# Nanobody recognition of an ABM domain-containing protein

The target is an ABM domain-containing protein from a Chloroflexia bacterium.

Target sequence: MAVAFVRDIPGVAPEVYDAIVAQMGLDEEPPVGLIVHAAGSFGENTWREIEVWDSREAWETFYRDRIVPAVVRVLVESVLDGPPPPEPEYMDVHDLIQ

Starting nanobody, numbered sequentially rather than by an antibody scheme: QVQLQESGGGLVQAGGSLRLSCTASGRIDSDYSMGWFRQAPGKDREFVAAISLSDGSTDNAGSVKGRFTISRDNAKNTVYLQMNSLKPEDTAVYYCAAWKASDDNLFRLTFYWGQGTQVTVSS

A model of the two together, with the target as the first chain:
Amino acid sequence: MAVAFVRDIPGVAPEVYDAIVAQMGLDEEPPVGLIVHAAGSFGENTWREIEVWDSREAWETFYRDRIVPAVVRVLVESVLDGPPPPEPEYMDVHDLIQ
Amino acid sequence: QVQLQESGGGLVQAGGSLRLSCTASGRIDSDYSMGWFRQAPGKDREFVAAISLSDGSTDNAGSVKGRFTISRDNAKNTVYLQMNSLKPEDTAVYYCAAWKASDDNLFRLTFYWGQGTQVTVSS
């Protein structure tokens, strides 16, 4: 079942996000199971990501295998030392129109 | 709850080799990755290499690919960084680190750091 969720990540600047994405090689190896990804600044000090994936397992696999190594390569101490981000509140996708 | 001790740093001429060691103690298991970071004077700390303790897969920064090799002795909770073809720009304090996803949140990493060991490469 496809899932949708929002991630609100405090203290992430656009240039930090861009640096992390640059480490993933997405042009050469696209994310498996990604349907929608939108990301941008939200409010005063929050980075918002809107995600739709083929399954929760596909998202969590991508996070462990692709995002974590990229975050480690960039080594952003404010992200590493801050409070843990909340776990996503996953929504089962009943209807998806693209 | 994880303590890391680096060794093997020193002064070496360009083109030379060094091997760094990092021994982990405390509560470390196969869910961790271990690796090396470095910080040159006046620069931010940067990633060098990592090894997964679950499957042994490795990752290297592009600037050291082909020159540095990370490896692990599974029996001793020790990781090594073999540094070959050293250049003056490799001069830095090298830090061992260990990390895993937090037990209560997949999306937060817990990091442990060593004290650092100086590597100086003279031209």

All structures are predicted, and every effect comes from comparing computed interface scores, not from measurement.

## The aromatic residues of CDR3

The first design makes the replacements W99F/F111Y in the binder's CDR3, where Trp99 rests on target Val72 and Phe111 on target Leu80. The pair is computed to be strongly unfavorable. No reliable pose emerges, so neither the smaller ring nor the added hydroxyl can be singled out, and the starting sequence remains the working design.

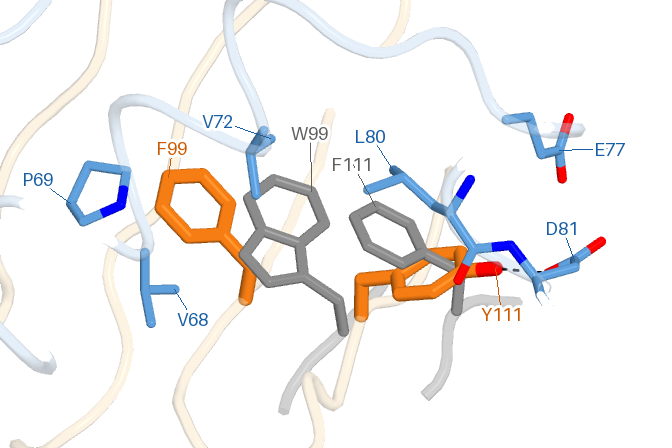
W99F/F111Y near target Val72 and Leu80, with old side chains in gray, new ones in orange and target residues in blue. Throughout, dashed lines are the polar contacts of just the one model drawn; some don't hold up in repeat predictions, and the text doesn't count them.

In F107Y/F111L, the binder again changes its contact with target Leu80, along with Phe107, which lies against target Trp59, Tyr63, Glu87 and Pro88 and has a backbone hydrogen bond to Tyr63. This design is superior by the score and becomes the working design. Tyr107 hydrogen-bonds to target Trp59 and Tyr90 while packing against Tyr63, Glu87 and Pro88, and Leu111 still meets target Leu80. Nearby, binder Leu109 moves from target Val68 to Val72. The new hydrogen bonds plausibly help, although the two replacements cannot be credited separately.

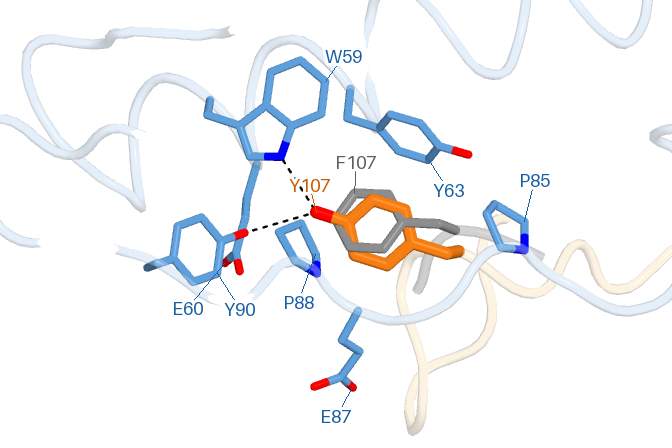
F107Y among target Trp59, Tyr63, Glu87, Pro88 and Tyr90.

## The loop facing target Glu60, Arg64 and Glu87

A101V enlarges a binder alanine that only grazes target Val68. The replacement is computed to be neutral and is not retained. Valine makes fuller contact with Val68, but binder Asn60 loses its backbone hydrogen bond to target Arg73 and binder Leu109 leaves target Val72, so gains and losses may cancel.

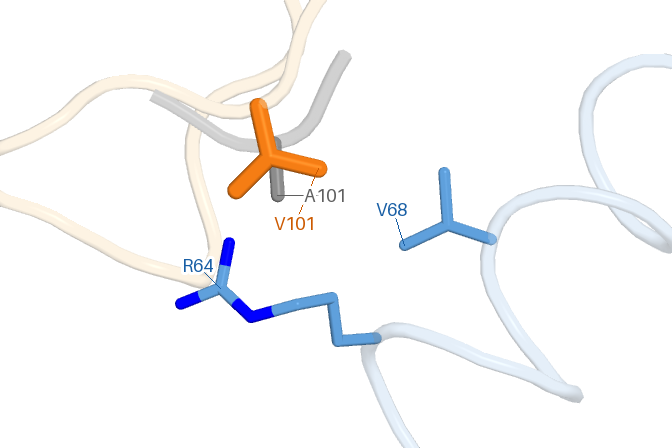
A101V beside target Arg64 and Val68.

Binder Asn105, which lightly brushes target Pro84 and Glu87, becomes aromatic in N105F. By the score, the result is far inferior to the working design. The binder is no longer placed with confidence, and the asparagine's slight contacts do not explain so large an effect.

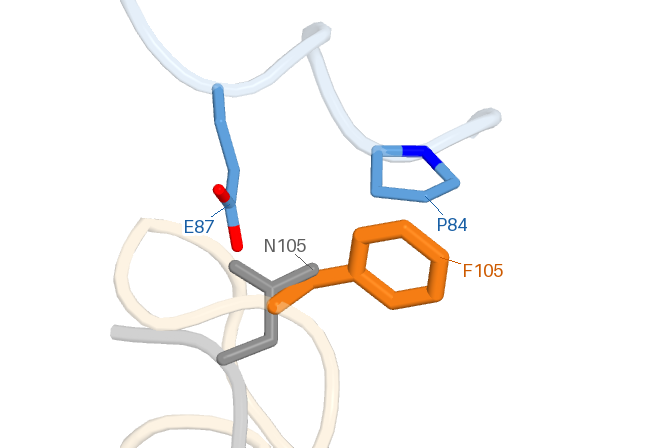
N105F beside target Pro84 and Glu87.

L106R puts a positive charge where the binder's leucine lies against target Glu60, Tyr63 and Arg64. It is computed to be highly unfavorable. The arginine forms salt bridges with target Glu60 and Glu87 but approaches the like charge of target Arg56, and binder Tyr107 loses its hydrogen bond to target Tyr90. The ion pairs apparently do not repay the repulsion and lost packing.

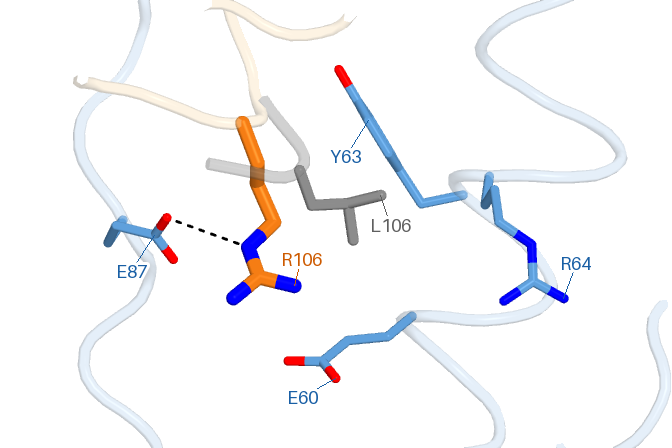
L106R among target Glu60, Tyr63, Arg64 and Glu87.

N105M offers a flexible, nonpolar replacement for the asparagine that skims target Pro84 and Glu87. This design is markedly inferior by the score. The pose shifts, leaving methionine in glancing contact with target Trp59, Tyr63 and Pro88, while binder Leu106 parts from target Arg64 and Leu109 from target Val72. Together with N105F, this suggests that the small, polar asparagine supports the loop's shape.

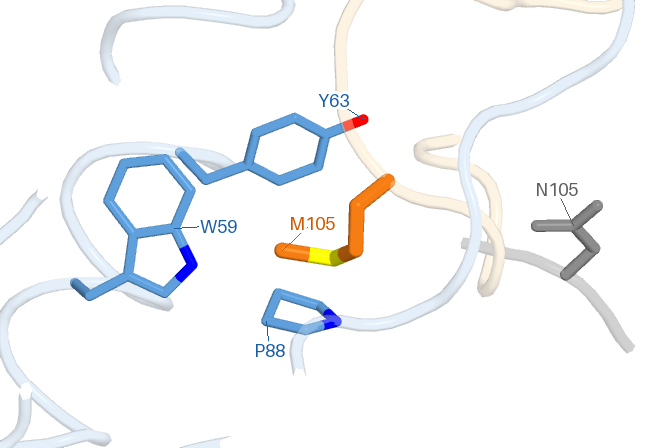
N105M near target Trp59, Tyr63 and Pro88, with the old binder laid onto the new pose.

## The Val72 patch and the loop residues off the interface

L109N exchanges the binder leucine on target Val72 for a polar residue of similar size. The exchange is computed to be very unfavorable, and no dependable pose results. An amide would probably give up water on this nonpolar surface without finding hydrogen-bond partners.

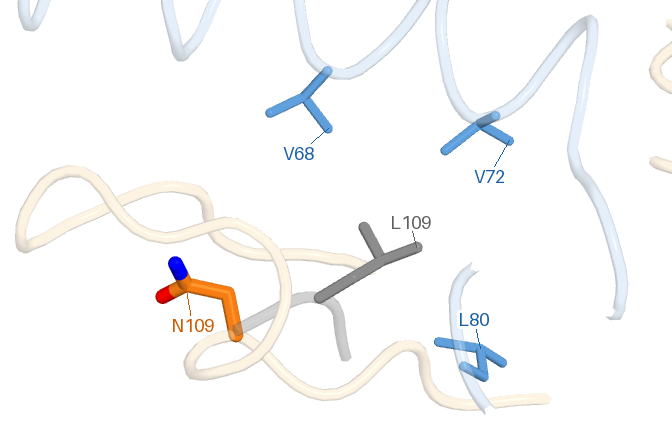
L109N near target Val68, Val72 and Leu80.

D104Y replaces a binder aspartate that has no consistent contact with the target. The score places this design far below the working design. Its binding mode is uncertain, and contacts offer no explanation; the aspartate may help set the conformation of CDR3.

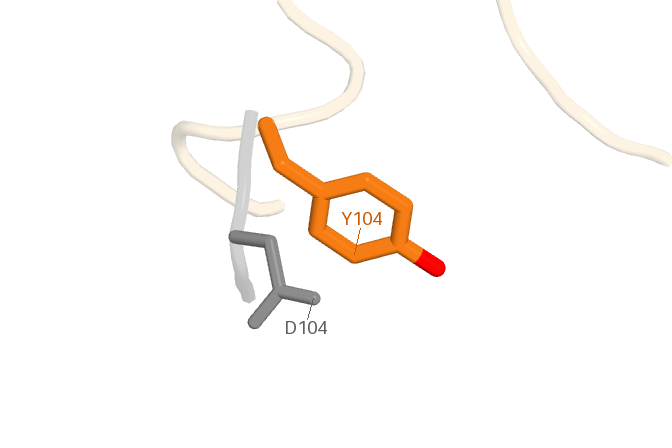
D104Y laid onto the earlier design's pose, with no target residue close enough to draw.

With L109W, a large indole takes over from the leucine touching target Val72. The replacement is computed to be strongly unfavorable. Tryptophan reaches target Val71, Val72 and Leu80, but the backbone hydrogen bond from binder Asn60 to target Arg73 disappears. Wider contact need not mean better fit, and the ring may be too bulky to sit comfortably here.

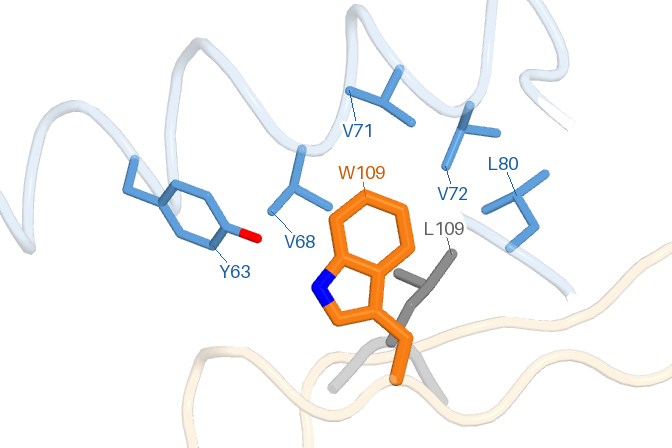
L109W among target Val68, Val71, Val72 and Leu80.

W99P substitutes proline for the binder tryptophan that covers target Val72. The design is greatly inferior by the score and yields no trustworthy pose. Proline removes the ring and constrains the backbone near the start of CDR3, and either effect could be responsible.

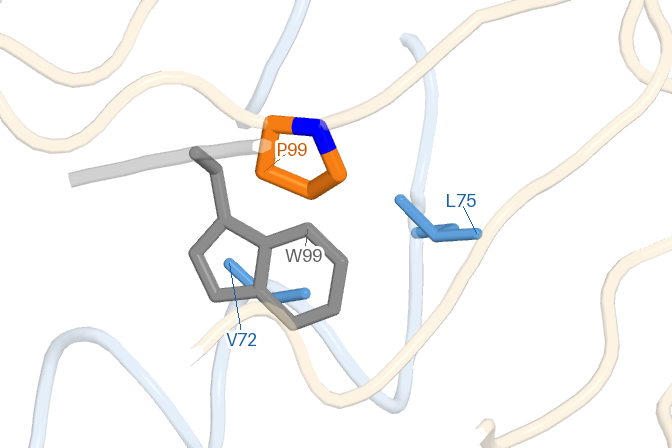
W99P beside target Val72 and Leu75.

T110V swaps a hydroxyl for a methyl group at a binder position with no lasting target contact. It is computed to be favorable and joins the working design. Val110 also stays clear of the target, and binder Asn60 loses its backbone hydrogen bond to target Arg73, so contacts do not account for the gain. An effect within the loop is possible.

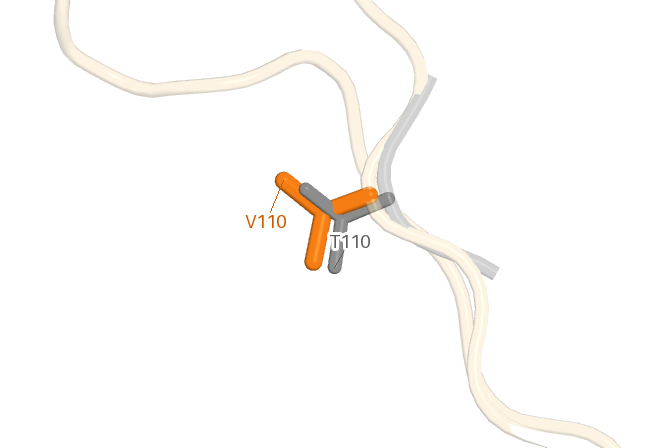
T110V, with no target residue close enough to draw.

## The site around target Trp59 and Tyr90

Y107W enlarges the binder tyrosine, which now hydrogen-bonds to target Trp59 and Tyr90 and lies against Tyr63, Pro85, Glu87 and Pro88. By the score, the replacement is much inferior. Tryptophan keeps that packing and leans on Trp59, but makes neither hydrogen bond. This points to the tyrosine hydroxyl as valuable, though the extra bulk may also matter.

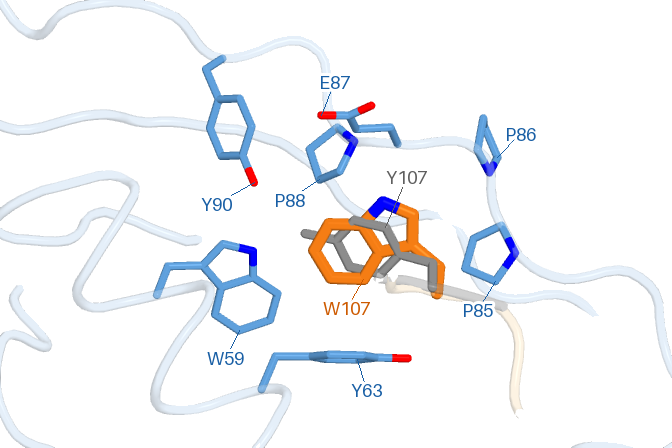
Y107W among target Trp59, Tyr63, Pro85, Glu87, Pro88 and Tyr90.

L106H/Y107V changes the same tyrosine together with the leucine on target Glu60, Tyr63 and Arg64. The combination is computed to be highly unfavorable. The loop's contacts rearrange: His106 meets target Glu87, Val107 meets target Trp59, Glu60 and Tyr63, and binder Ala101 settles against target Tyr63 and Arg64. Loss of the tyrosine's hydrogen bonds probably contributes, but the share of each replacement is unknown.

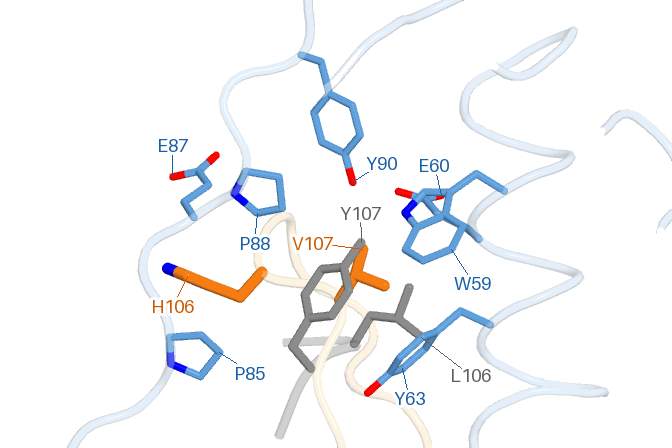
L106H/Y107V near target Trp59, Glu60, Tyr63, Glu87 and Tyr90.

## The helical face around target Val68

L109I converts the binder leucine on target Val72 into its β-branched isomer. This design is superior by the score and is carried forward as the working design. Ile109 engages target Val68, Val71 and Leu80; elsewhere, binder Phe37 gains contact with target Arg73 and Tyr107 releases target Pro85. Given the asparagine and tryptophan results, the patch seems to favor a medium-sized aliphatic group, with branching refining the fit.

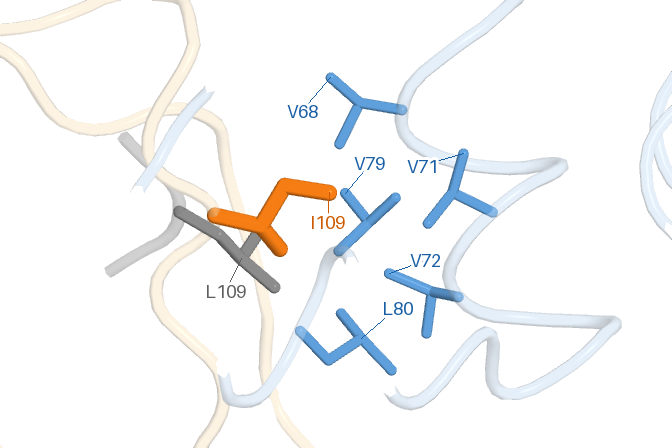
L109I among target Val68, Val71, Val72, Val79 and Leu80.

A101W places tryptophan where the binder's alanine just reaches target Arg64 and Val68. It is computed to be severely unfavorable, with no well-defined pose. Since valine was tolerated in an earlier working design, the space probably admits modest growth but not an indole.

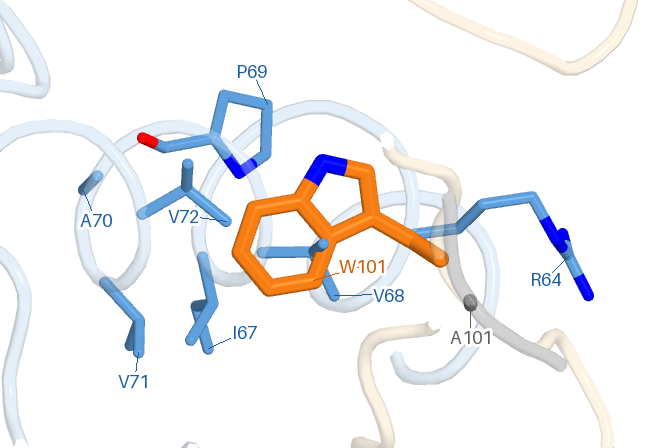
A101W laid onto the earlier design's pose, near target Arg64, Ile67, Val68 and Val71.

Y107F/I109E removes the binder hydroxyl at target Trp59 and Tyr90 and puts an acid in place of the isoleucine on target Val68, Val71 and Leu80. The design is far inferior by the score, and its pose cannot be assigned reliably. Burying a carboxylate in a nonpolar patch is likely to be costly, although the missing hydroxyl may add to the loss.

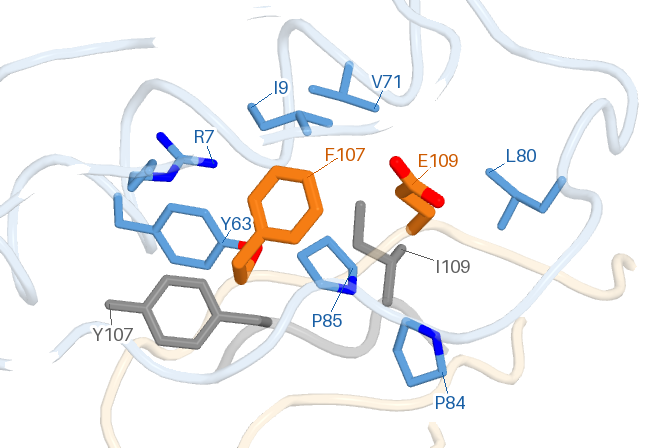
Y107F/I109E near target Tyr63, Val71, Leu80, Pro84 and Pro85.

## The charged residues of the interface

D59Y/L106N alters binder Asp59 in CDR2, which forms a salt bridge with target Arg73, and Leu106, which contacts target Glu60, Tyr63 and Arg64. Together they are computed to be very unfavorable. No convincing pose is found, and the cause could be the lost ion pair, the lost nonpolar surface or both.

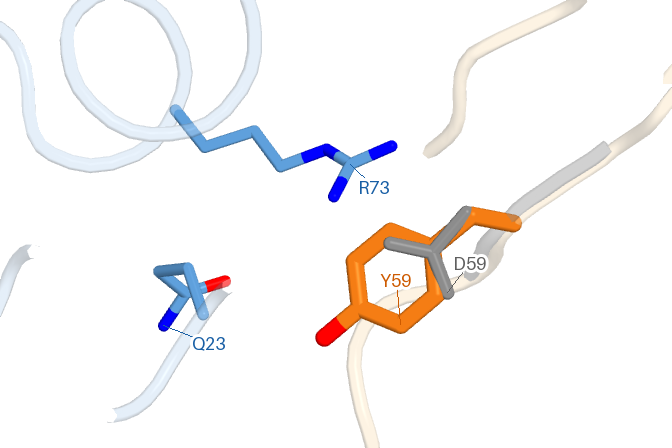
D59Y laid onto the earlier design's pose, near target Gln23 and Arg73.

L106K substitutes lysine for that leucine on target Glu60, Tyr63 and Arg64. The score rates it greatly inferior to the working design. Lysine lies along target Glu60 and forms a salt bridge with it but, like arginine, comes close to target Arg56. A neutral leucine appears better suited to this mixture of charges.

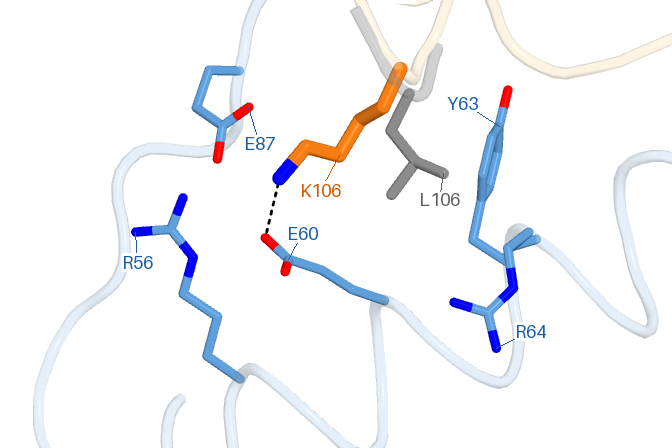
L106K among target Arg56, Glu60, Tyr63, Arg64 and Glu87.

## The interface as a whole

The best design carries F107Y/L109I/T110V/F111L. It is far superior to the starting nanobody by the score, and its interface is predicted with confidence.

Final sequence: QVQLQESGGGLVQAGGSLRLSCTASGRIDSDYSMGWFRQAPGKDREFVAAISLSDGSTDNAGSVKGRFTISRDNAKNTVYLQMNSLKPEDTAVYYCAAWKASDDNLYRIVLYWGQGTQVTVSS

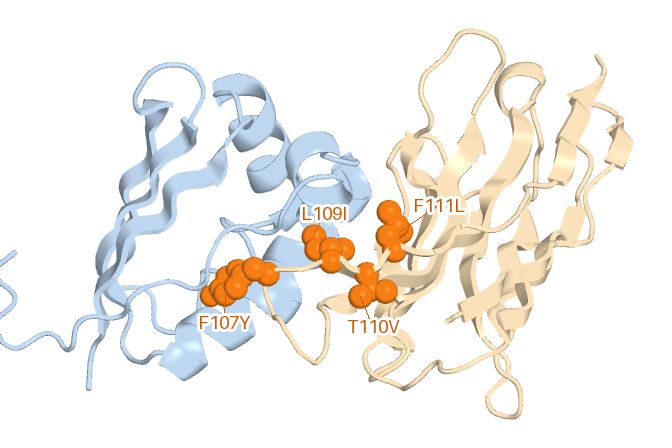
The whole final complex, with the target pale blue, the binder pale orange and side chains that differ from the start as orange spheres.

The predictions favor a binder that covers the target's nonpolar helical surface with well-fitted hydrophobic groups: Ile109 on target Val68, Val71 and Leu80, Leu111 on Leu80, and Trp99 on Val72. The framework extends this cover, with Phe37, Arg45 and Trp113 around target Leu75, and Phe37 and Phe47 against target Arg73, which also pairs with the acidic Asp59 of CDR2.

At binder position 107, they favor tyrosine, which combines ring packing with hydrogen bonds to target Trp59 and Tyr90. It is flanked by an uncharged Leu106 on target Glu60, Tyr63 and Arg64, and by Arg108 on target Pro84. Binder positions with little or no contact matter too, with the predictions preferring a small residue at 101, aspartate at 104, asparagine at 105 and valine at 110.

The predictions advise against positive charge at 106, polar or oversized groups at 109, tryptophan at 107, proline at 99, and bulky replacements at 101, 104 and 105.